# Pairing a minibinder with a DUF306 strand

A short exposed strand poses a chemical problem: its backbone needs precisely aligned hydrogen-bond partners, while the side chains around it mix greasy and polar surfaces. That is the task facing a 71-residue minibinder against a DUF306 domain-containing protein from Solitalea. All structures and binding outcomes here are computed, and none comes from an assay.

Target sequence: MKSKILFTAFLISIVWSGCNTVKTSGLITPENISALVGHRWNLSQLISNGNVIDIGKENIPFMEFTKENKVSGSLGCNNITGGYKFEEGKLKLSPMATTQKICPDMKVEDAFSKALGETTDFKMNEGKLQLFKGKDLLASFSK

Starting binder: QRFEFLKKFDDLLKKRKKIESYELVRFIGIGKYVLYFRYVDGEEASIEFDEDDFDDAIDYFLEQYKKYNNQ

Binder residues are numbered up to 71, and every higher number here belongs to the target. Initially, the binder's first strand and the following loop lie along target Pro95 to Gln100, with backbone hydrogen bonds to Met96 and Thr98. Its first helix rests against Gln100 and Ile102. Each variant is built from, and compared with, the best design so far.

## R2G/L6D/L24E

What happens when glycine and acidic residues enter the first helix and strand?

Result: The variant is predicted to impair binding severely, and no reliable pose emerges. Binder Arg2 hydrogen-bonds to target Gln100 in the starting design, Leu6 touches Gln100 and Ile102, and Leu24 touches Gln100. Losing the donor and putting charges in place of both leucines plausibly undermines this patch.

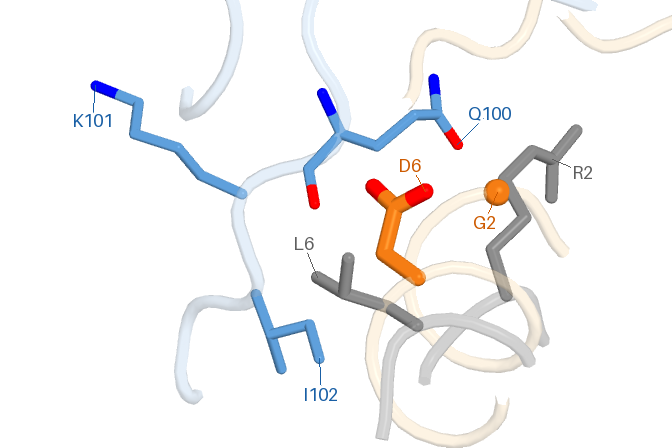
R2G and L6D near target Gln100, Lys101 and Ile102, overlaid on the earlier pose, with old side chains gray, new ones orange and target residues blue. Only one of the repeated predictions is pictured each time, with dashes for its possible hydrogen bonds; the text follows the consensus of the predictions, so the two can differ.

## V25A/I28L/G29Y

How does the design respond to a smaller strand residue and a reshaped loop?

Result: Predicted binding is much weaker, with no dependable placement. Alanine offers target Ala97 less surface than Val25 does. Leucine changes the branching of Ile28, which nestles against Met96, Thr98, Ser113 and Leu116. Tyrosine adds bulk where Gly29 only grazes Gly117. Any of these could be responsible.

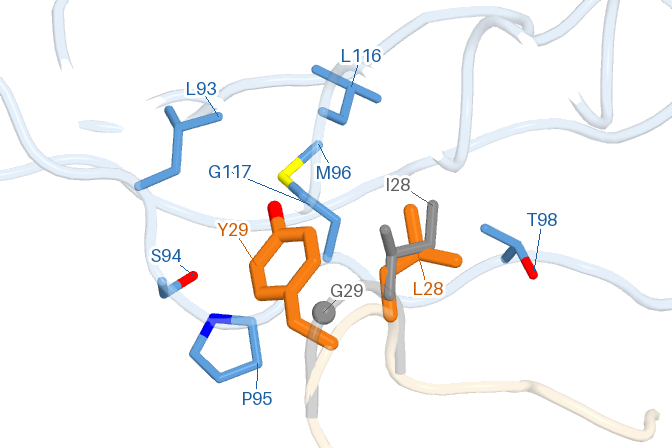
I28L and G29Y beside target Pro95, Met96, Thr98, Leu116 and Gly117.

## R2L/L6F/R26K

What follows from a greasier helix and a lysine on the strand?

Result: These substitutions are predicted to impair binding greatly, leaving the pose uncertain. Leucine cannot reproduce the Arg2 hydrogen bond to target Gln100, and phenylalanine may crowd the Leu6 site. Lysine keeps the charge of Arg26 but lacks its flat tip, perhaps fitting Thr98 and Gln100 less well.

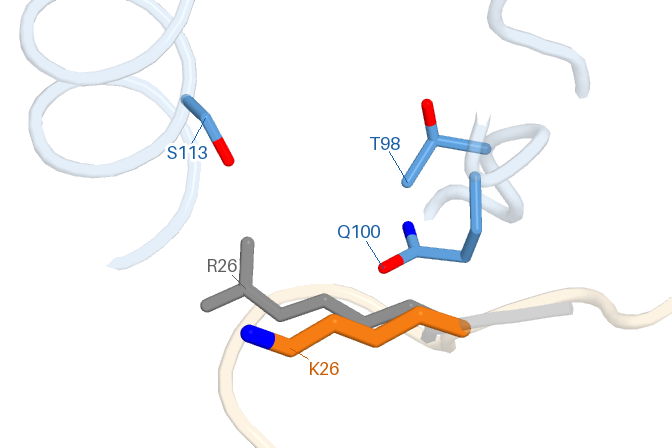
R26K near target Thr98, Gln100 and Ser113.

## I28V/Y33F

What is the effect of trimming a methyl group from the loop and a hydroxyl from the second strand?

Result: Modelled binding drops sharply, and the binder finds no convincing position. Valine may cover less of the Met96 and Leu116 patch than Ile28, while phenylalanine makes the Tyr33 contact with target Gln100 less polar. Their effects cannot be separated.

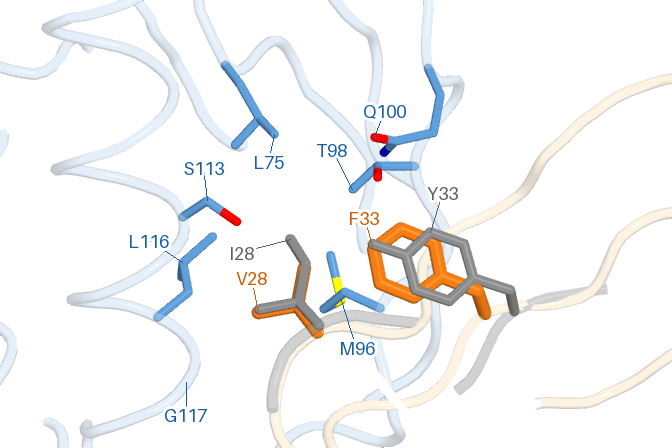
I28V and Y33F with target Met96, Thr98, Gln100 and Leu116.

## L24M/I28M/Y33H

How do two methionines and a histidine fare?

Result: The variant is predicted to impair binding, though less drastically than the preceding ones. Its pose is also unresolved. Binder Leu24 and Tyr33 both lean on target Gln100 in the starting design. Flexible methionines at 24 and 28 and a smaller ring at 33 may define the surface less firmly.

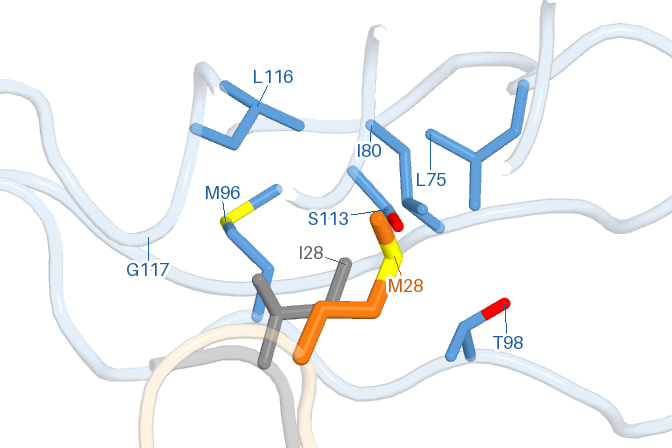
I28M overlaid on the earlier pose near target Met96, Thr98, Ser113 and Leu116.

## V25N/I28L

What does asparagine on the strand do alongside leucine in the loop?

Result: A large loss of binding is predicted, without a trustworthy pose. Asparagine puts an amide against the methyl group of target Ala97 and suits strands less well than valine. Both I28L variants also replace Val25, so leucine cannot be blamed alone.

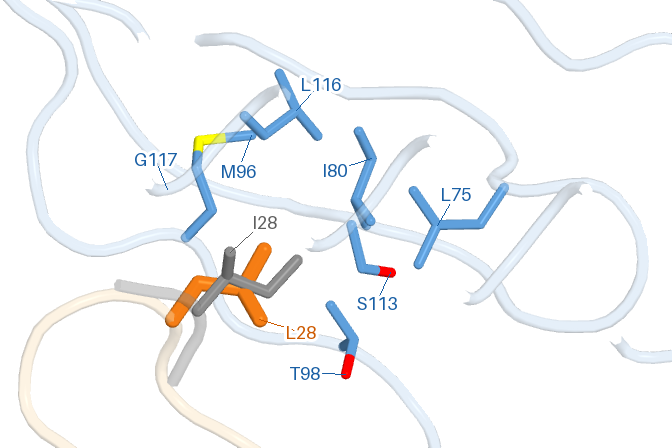
I28L near target Ile80, Met96, Thr98 and Leu116.

## L6I/R26Y

What comes of isoleucine in the helix and tyrosine on the strand?

Result: The pair is predicted to improve binding and becomes the best design so far. Binder Ile6 keeps the contact with target Ile102 but leaves Gln100. Tyr26 preserves the backbone hydrogen bond with Thr98 and lies against Thr98 and Gln100, where a flat ring may fit well. Elsewhere, Phe3 reaches Met106 and Leu24 gains a backbone hydrogen bond with Gln100. The longer strand pairing may explain the gain, though neither substitution is isolated.

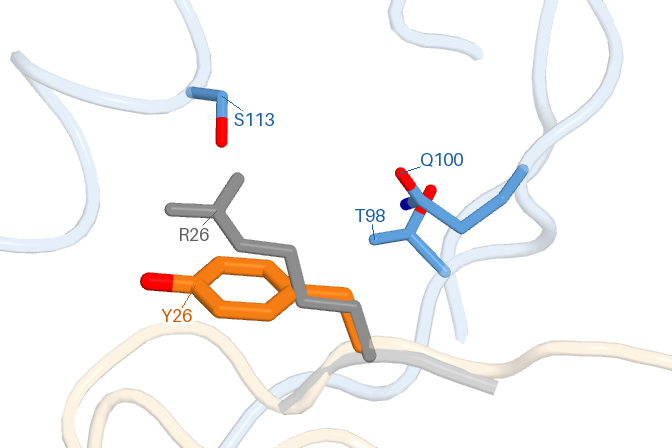
R26Y beside target Thr98, Gln100 and Ser113.

## I28Q/V34I

How does a polar loop residue perform with a larger second-strand residue?

Result: Predicted binding is essentially unchanged, and neither substitution is kept. Gln28 gives up the broad packing of isoleucine but retains backbone pairing with target Met96, adds a side-chain hydrogen bond to that backbone and touches Pro95. Position 34 has no steady target contact. The Arg2 salt bridge to Asp110 disappears, as does packing of Phe3 on Met106 and Tyr26 on Thr98, so gains and losses may cancel.

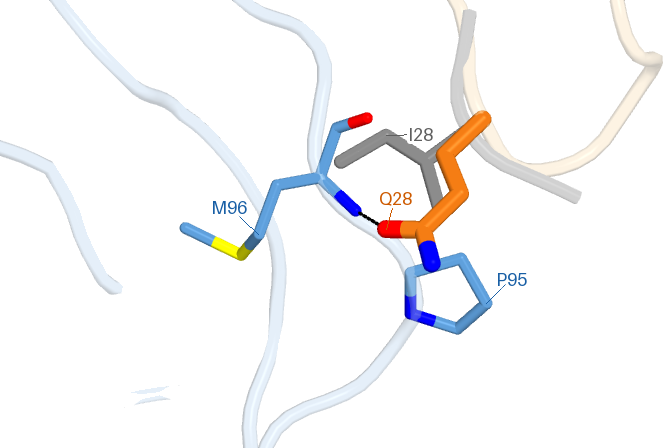
I28Q near target Pro95 and Met96, with the old binder overlaid on the new pose.

## V25N/F27V/I28H

What happens with asparagine and valine on the strand and histidine in the loop?

Result: This combination is predicted to impair binding heavily, and no clear pose forms. Binder Val25 and Phe27 both cover target Ala97, with Phe27 also reaching Pro95. Making one polar and shrinking the other probably erodes that cover, while histidine may fit poorly beside Met96.

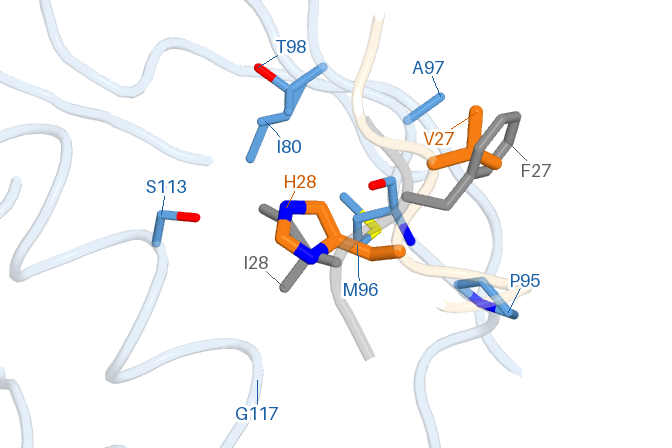
I28H and F27V overlaid on the earlier pose near target Pro95, Met96, Ala97 and Thr98.

## F37Y/S46E

What do substitutions in the second and third strands contribute?

Result: Binding is predicted to stay about level, so both are set aside. Neither position touches the target steadily, before or after. Binder Tyr26 gains a hydrogen bond to Thr98 but stops packing against it, and Arg2 and Leu24 lose their hydrogen bonds with Gln100. These shifts have no evident local cause.

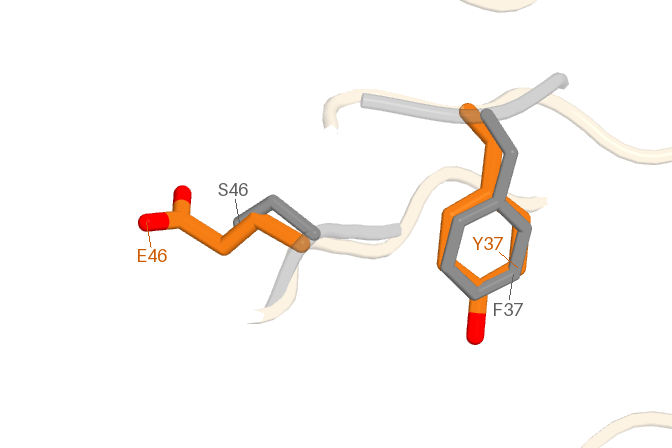
F37Y and S46E, with no target residue close enough to be drawn.

## F3Y/L24R/I28Q

How does the design fare with more polar side chains in the helix, strand and loop?

Result: The variant is predicted to improve binding and is carried forward. Tyr3 keeps the packing on target Ile102 and Met106 while reaching Asp110 with a hydrogen bond. Arg24 retains backbone pairing and packing with Gln100, and its side chain also bonds to that residue's backbone. Gln28 again bonds to the Met96 backbone.

The new bonds appear to outweigh the lost Ile28 packing, Arg2–Asp110 salt bridge, and Tyr26–Thr98 and Phe27–Pro95 packing. Since I28Q with V34I is neutral, Tyr3 or Arg24 may supply the benefit, but neither is tested alone.

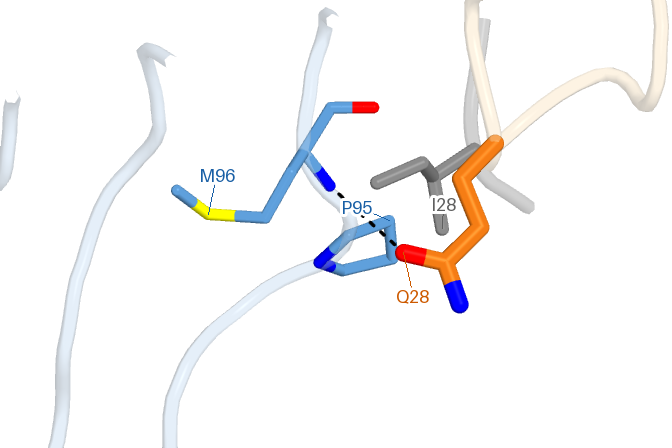
I28Q beside target Pro95 and Met96, with the old binder overlaid on the new pose.

## Y3I/Y26K/Q28I

What follows when both of these tyrosines are replaced and isoleucine returns to the loop?

Result: Computed binding falls steeply, and the placement becomes unreliable. Ile3 cannot hydrogen-bond to target Asp110, Lys26 offers Gln100 no ring, and Ile28 lacks the amide that reaches Met96. Isoleucine at 28 works in earlier designs, so the other substitutions, or the combination, are likelier causes.

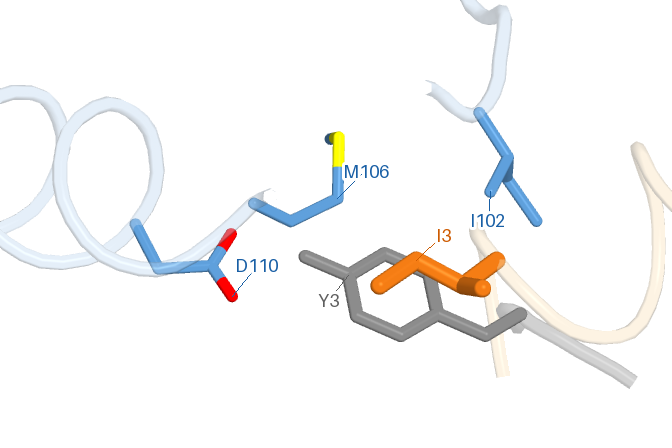
Y3I overlaid on the earlier pose near target Ile102, Met106 and Asp110.

## Y3D/R24H/F27D

How are two aspartates and a histidine received?

Result: They are predicted to impair binding severely, with no settled pose. Asp3 would put a negative charge near target Asp110 and remove the ring against Ile102 and Met106. Asp27 would face nonpolar Ala97, and His24 probably lacks the reach of arginine toward the Gln100 backbone.

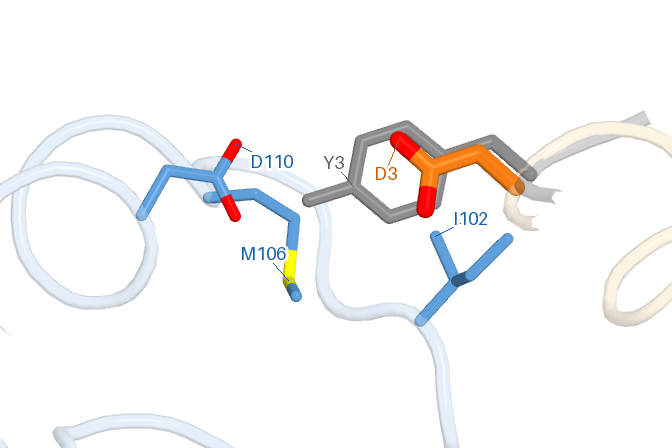
Y3D overlaid on the earlier pose beside target Ile102, Met106 and Asp110.

## K7R/R24Q/F27Q

What is the effect of arginine in the helix and two glutamines on the strand?

Result: Predicted binding is far weaker, although a pose survives. Gln24 keeps backbone pairing and packing with target Gln100 but loses the side-chain hydrogen bond. Gln27 only brushes Met96 and Ala97, whereas phenylalanine rests on Ala97. Arg7 settles against Ile102, and Arg2 gains salt bridges to Glu109 and Asp110, yet these apparently cannot compensate for the strand's losses.

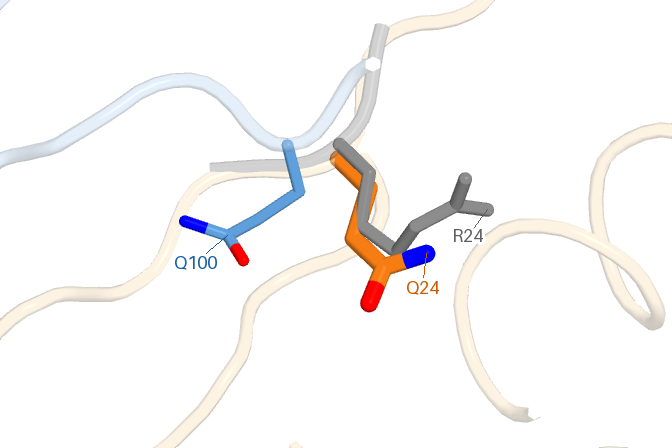
R24Q beside target Gln100.

## I6M/Y26F/F27Y

What do methionine in the helix and an exchange of strand aromatics do?

Result: Modelled binding holds roughly steady, and the variant is not adopted. Binder Met6 still touches target Ile102, Phe26 keeps backbone pairing with Thr98 and packing on Gln100, and Tyr27 covers Ala97. Tyr3 loses contact with Met106. The rings at 26 and 27 seem to matter more than their hydroxyls.

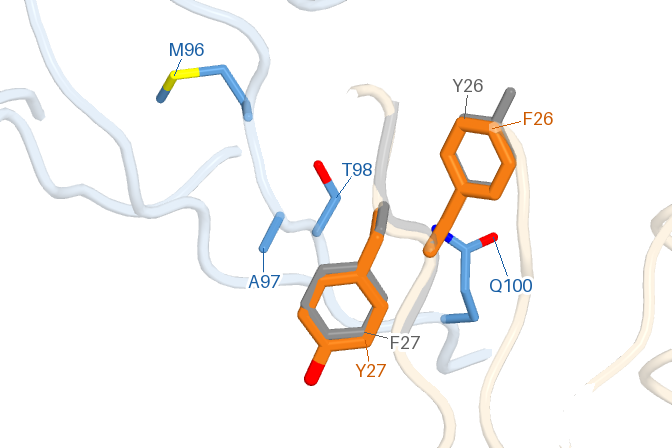
Y26F and F27Y along target Met96, Ala97, Thr98 and Gln100.

## V25H/Y26Q/Q28L

What happens with a more polar strand and a greasier loop?

Result: The variant is predicted to impair binding greatly, and its pose cannot be established. Histidine may be too bulky and polar for the Val25 site on target Ala97. Gln26 removes the ring against Gln100, and Leu28 cannot make the side-chain bond to the Met96 backbone.

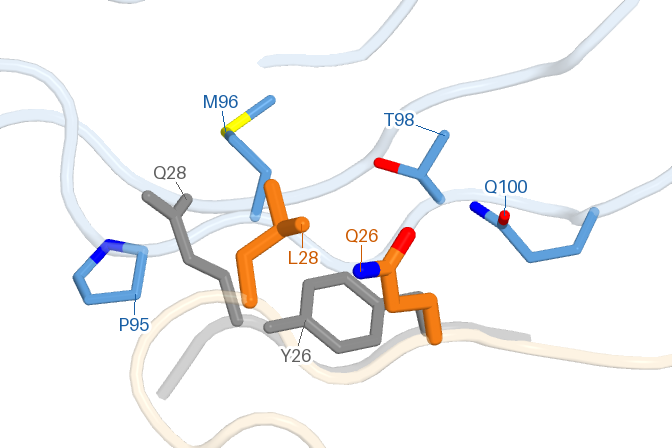
Q28L and Y26Q overlaid on the earlier pose near target Pro95, Met96, Thr98 and Gln100.

## Q1D/L12V/N69L

What results from substitutions at the N-terminus and in both helices?

Result: The trio is predicted to improve binding and becomes the best design so far. None of these positions touches the target steadily in either design, so contacts do not explain the gain. An effect on the binder's own fold is possible.

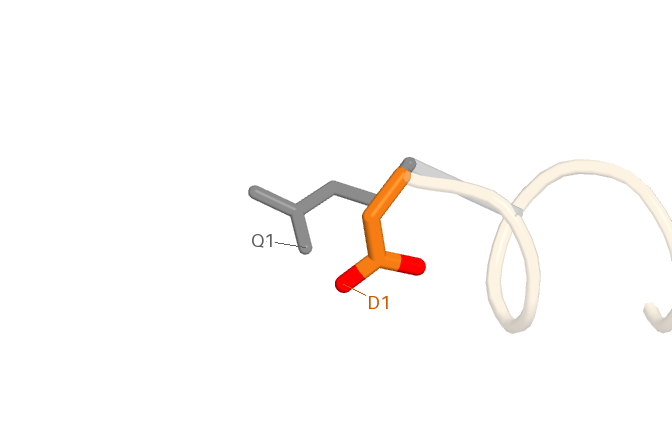
Q1D, with no target residue near enough to be shown.

## Y3W/I6W/G29A

How do two tryptophans in the helix and alanine in the loop perform?

Result: They are predicted to impair binding substantially. Trp3 touches target Gln100 and Met106 but loses Ile102 and the hydrogen bond to Asp110. Trp6 contacts Gln100 and Ile102, and Ala29 sits closer against Pro95 than glycine does. Meanwhile, Arg2 and the Arg24 side chain lose their hydrogen bonds to Gln100, and Glu23 leaves Thr99. The large rings may displace these neighbors.

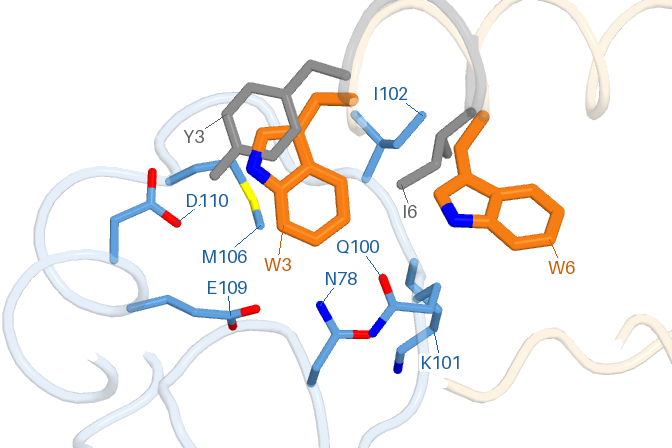
Y3W and I6W near target Gln100, Ile102, Met106 and Asp110.

## The overall best design

The best design carries Q1D/F3Y/L6I/L12V/L24R/R26Y/I28Q/N69L. It is predicted to bind far better than the starting binder, and its interface is modelled with confidence.

Final sequence: DRYEFIKKFDDVLKKRKKIESYERVYFQGIGKYVLYFRYVDGEEASIEFDEDDFDDAIDYFLEQYKKYLNQ

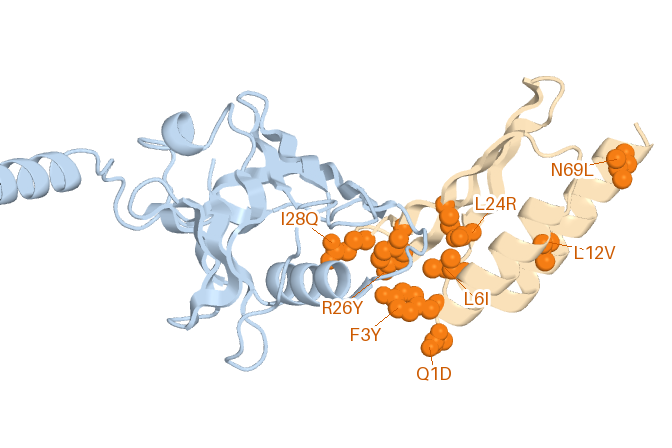
The whole final complex, with the target pale blue, the binder pale orange and side chains that differ from the start as orange spheres.

## What this target wants from a binder

The predictions favor backbone pairing of binder positions 24, 26 and 28 with target Gln100, Thr98 and Met96. Arg24 and Gln28 reinforce its ends with side-chain hydrogen bonds to the target backbone, although isoleucine also serves at 28. Between them, the favored residues are valine at 25 and an aromatic at 27 over Ala97, and an aromatic at 26 against Gln100. Arg2 and Tyr33 also meet Gln100, and Glu23 rests on Thr99.

On the helix, the models favor tyrosine at 3, which covers Ile102 and Met106 while bonding to Asp110, and a medium-sized nonpolar residue at 6 against Ile102.

They disfavor variants with acids at 3, 6, 24 or 27, paired tryptophans at 3 and 6, or smaller or polar non-aromatic replacements over Ala97, as well as those with histidine at 25. Because the substitutions come in groups, these preferences are inferences about combinations and remain uncertain for any single residue.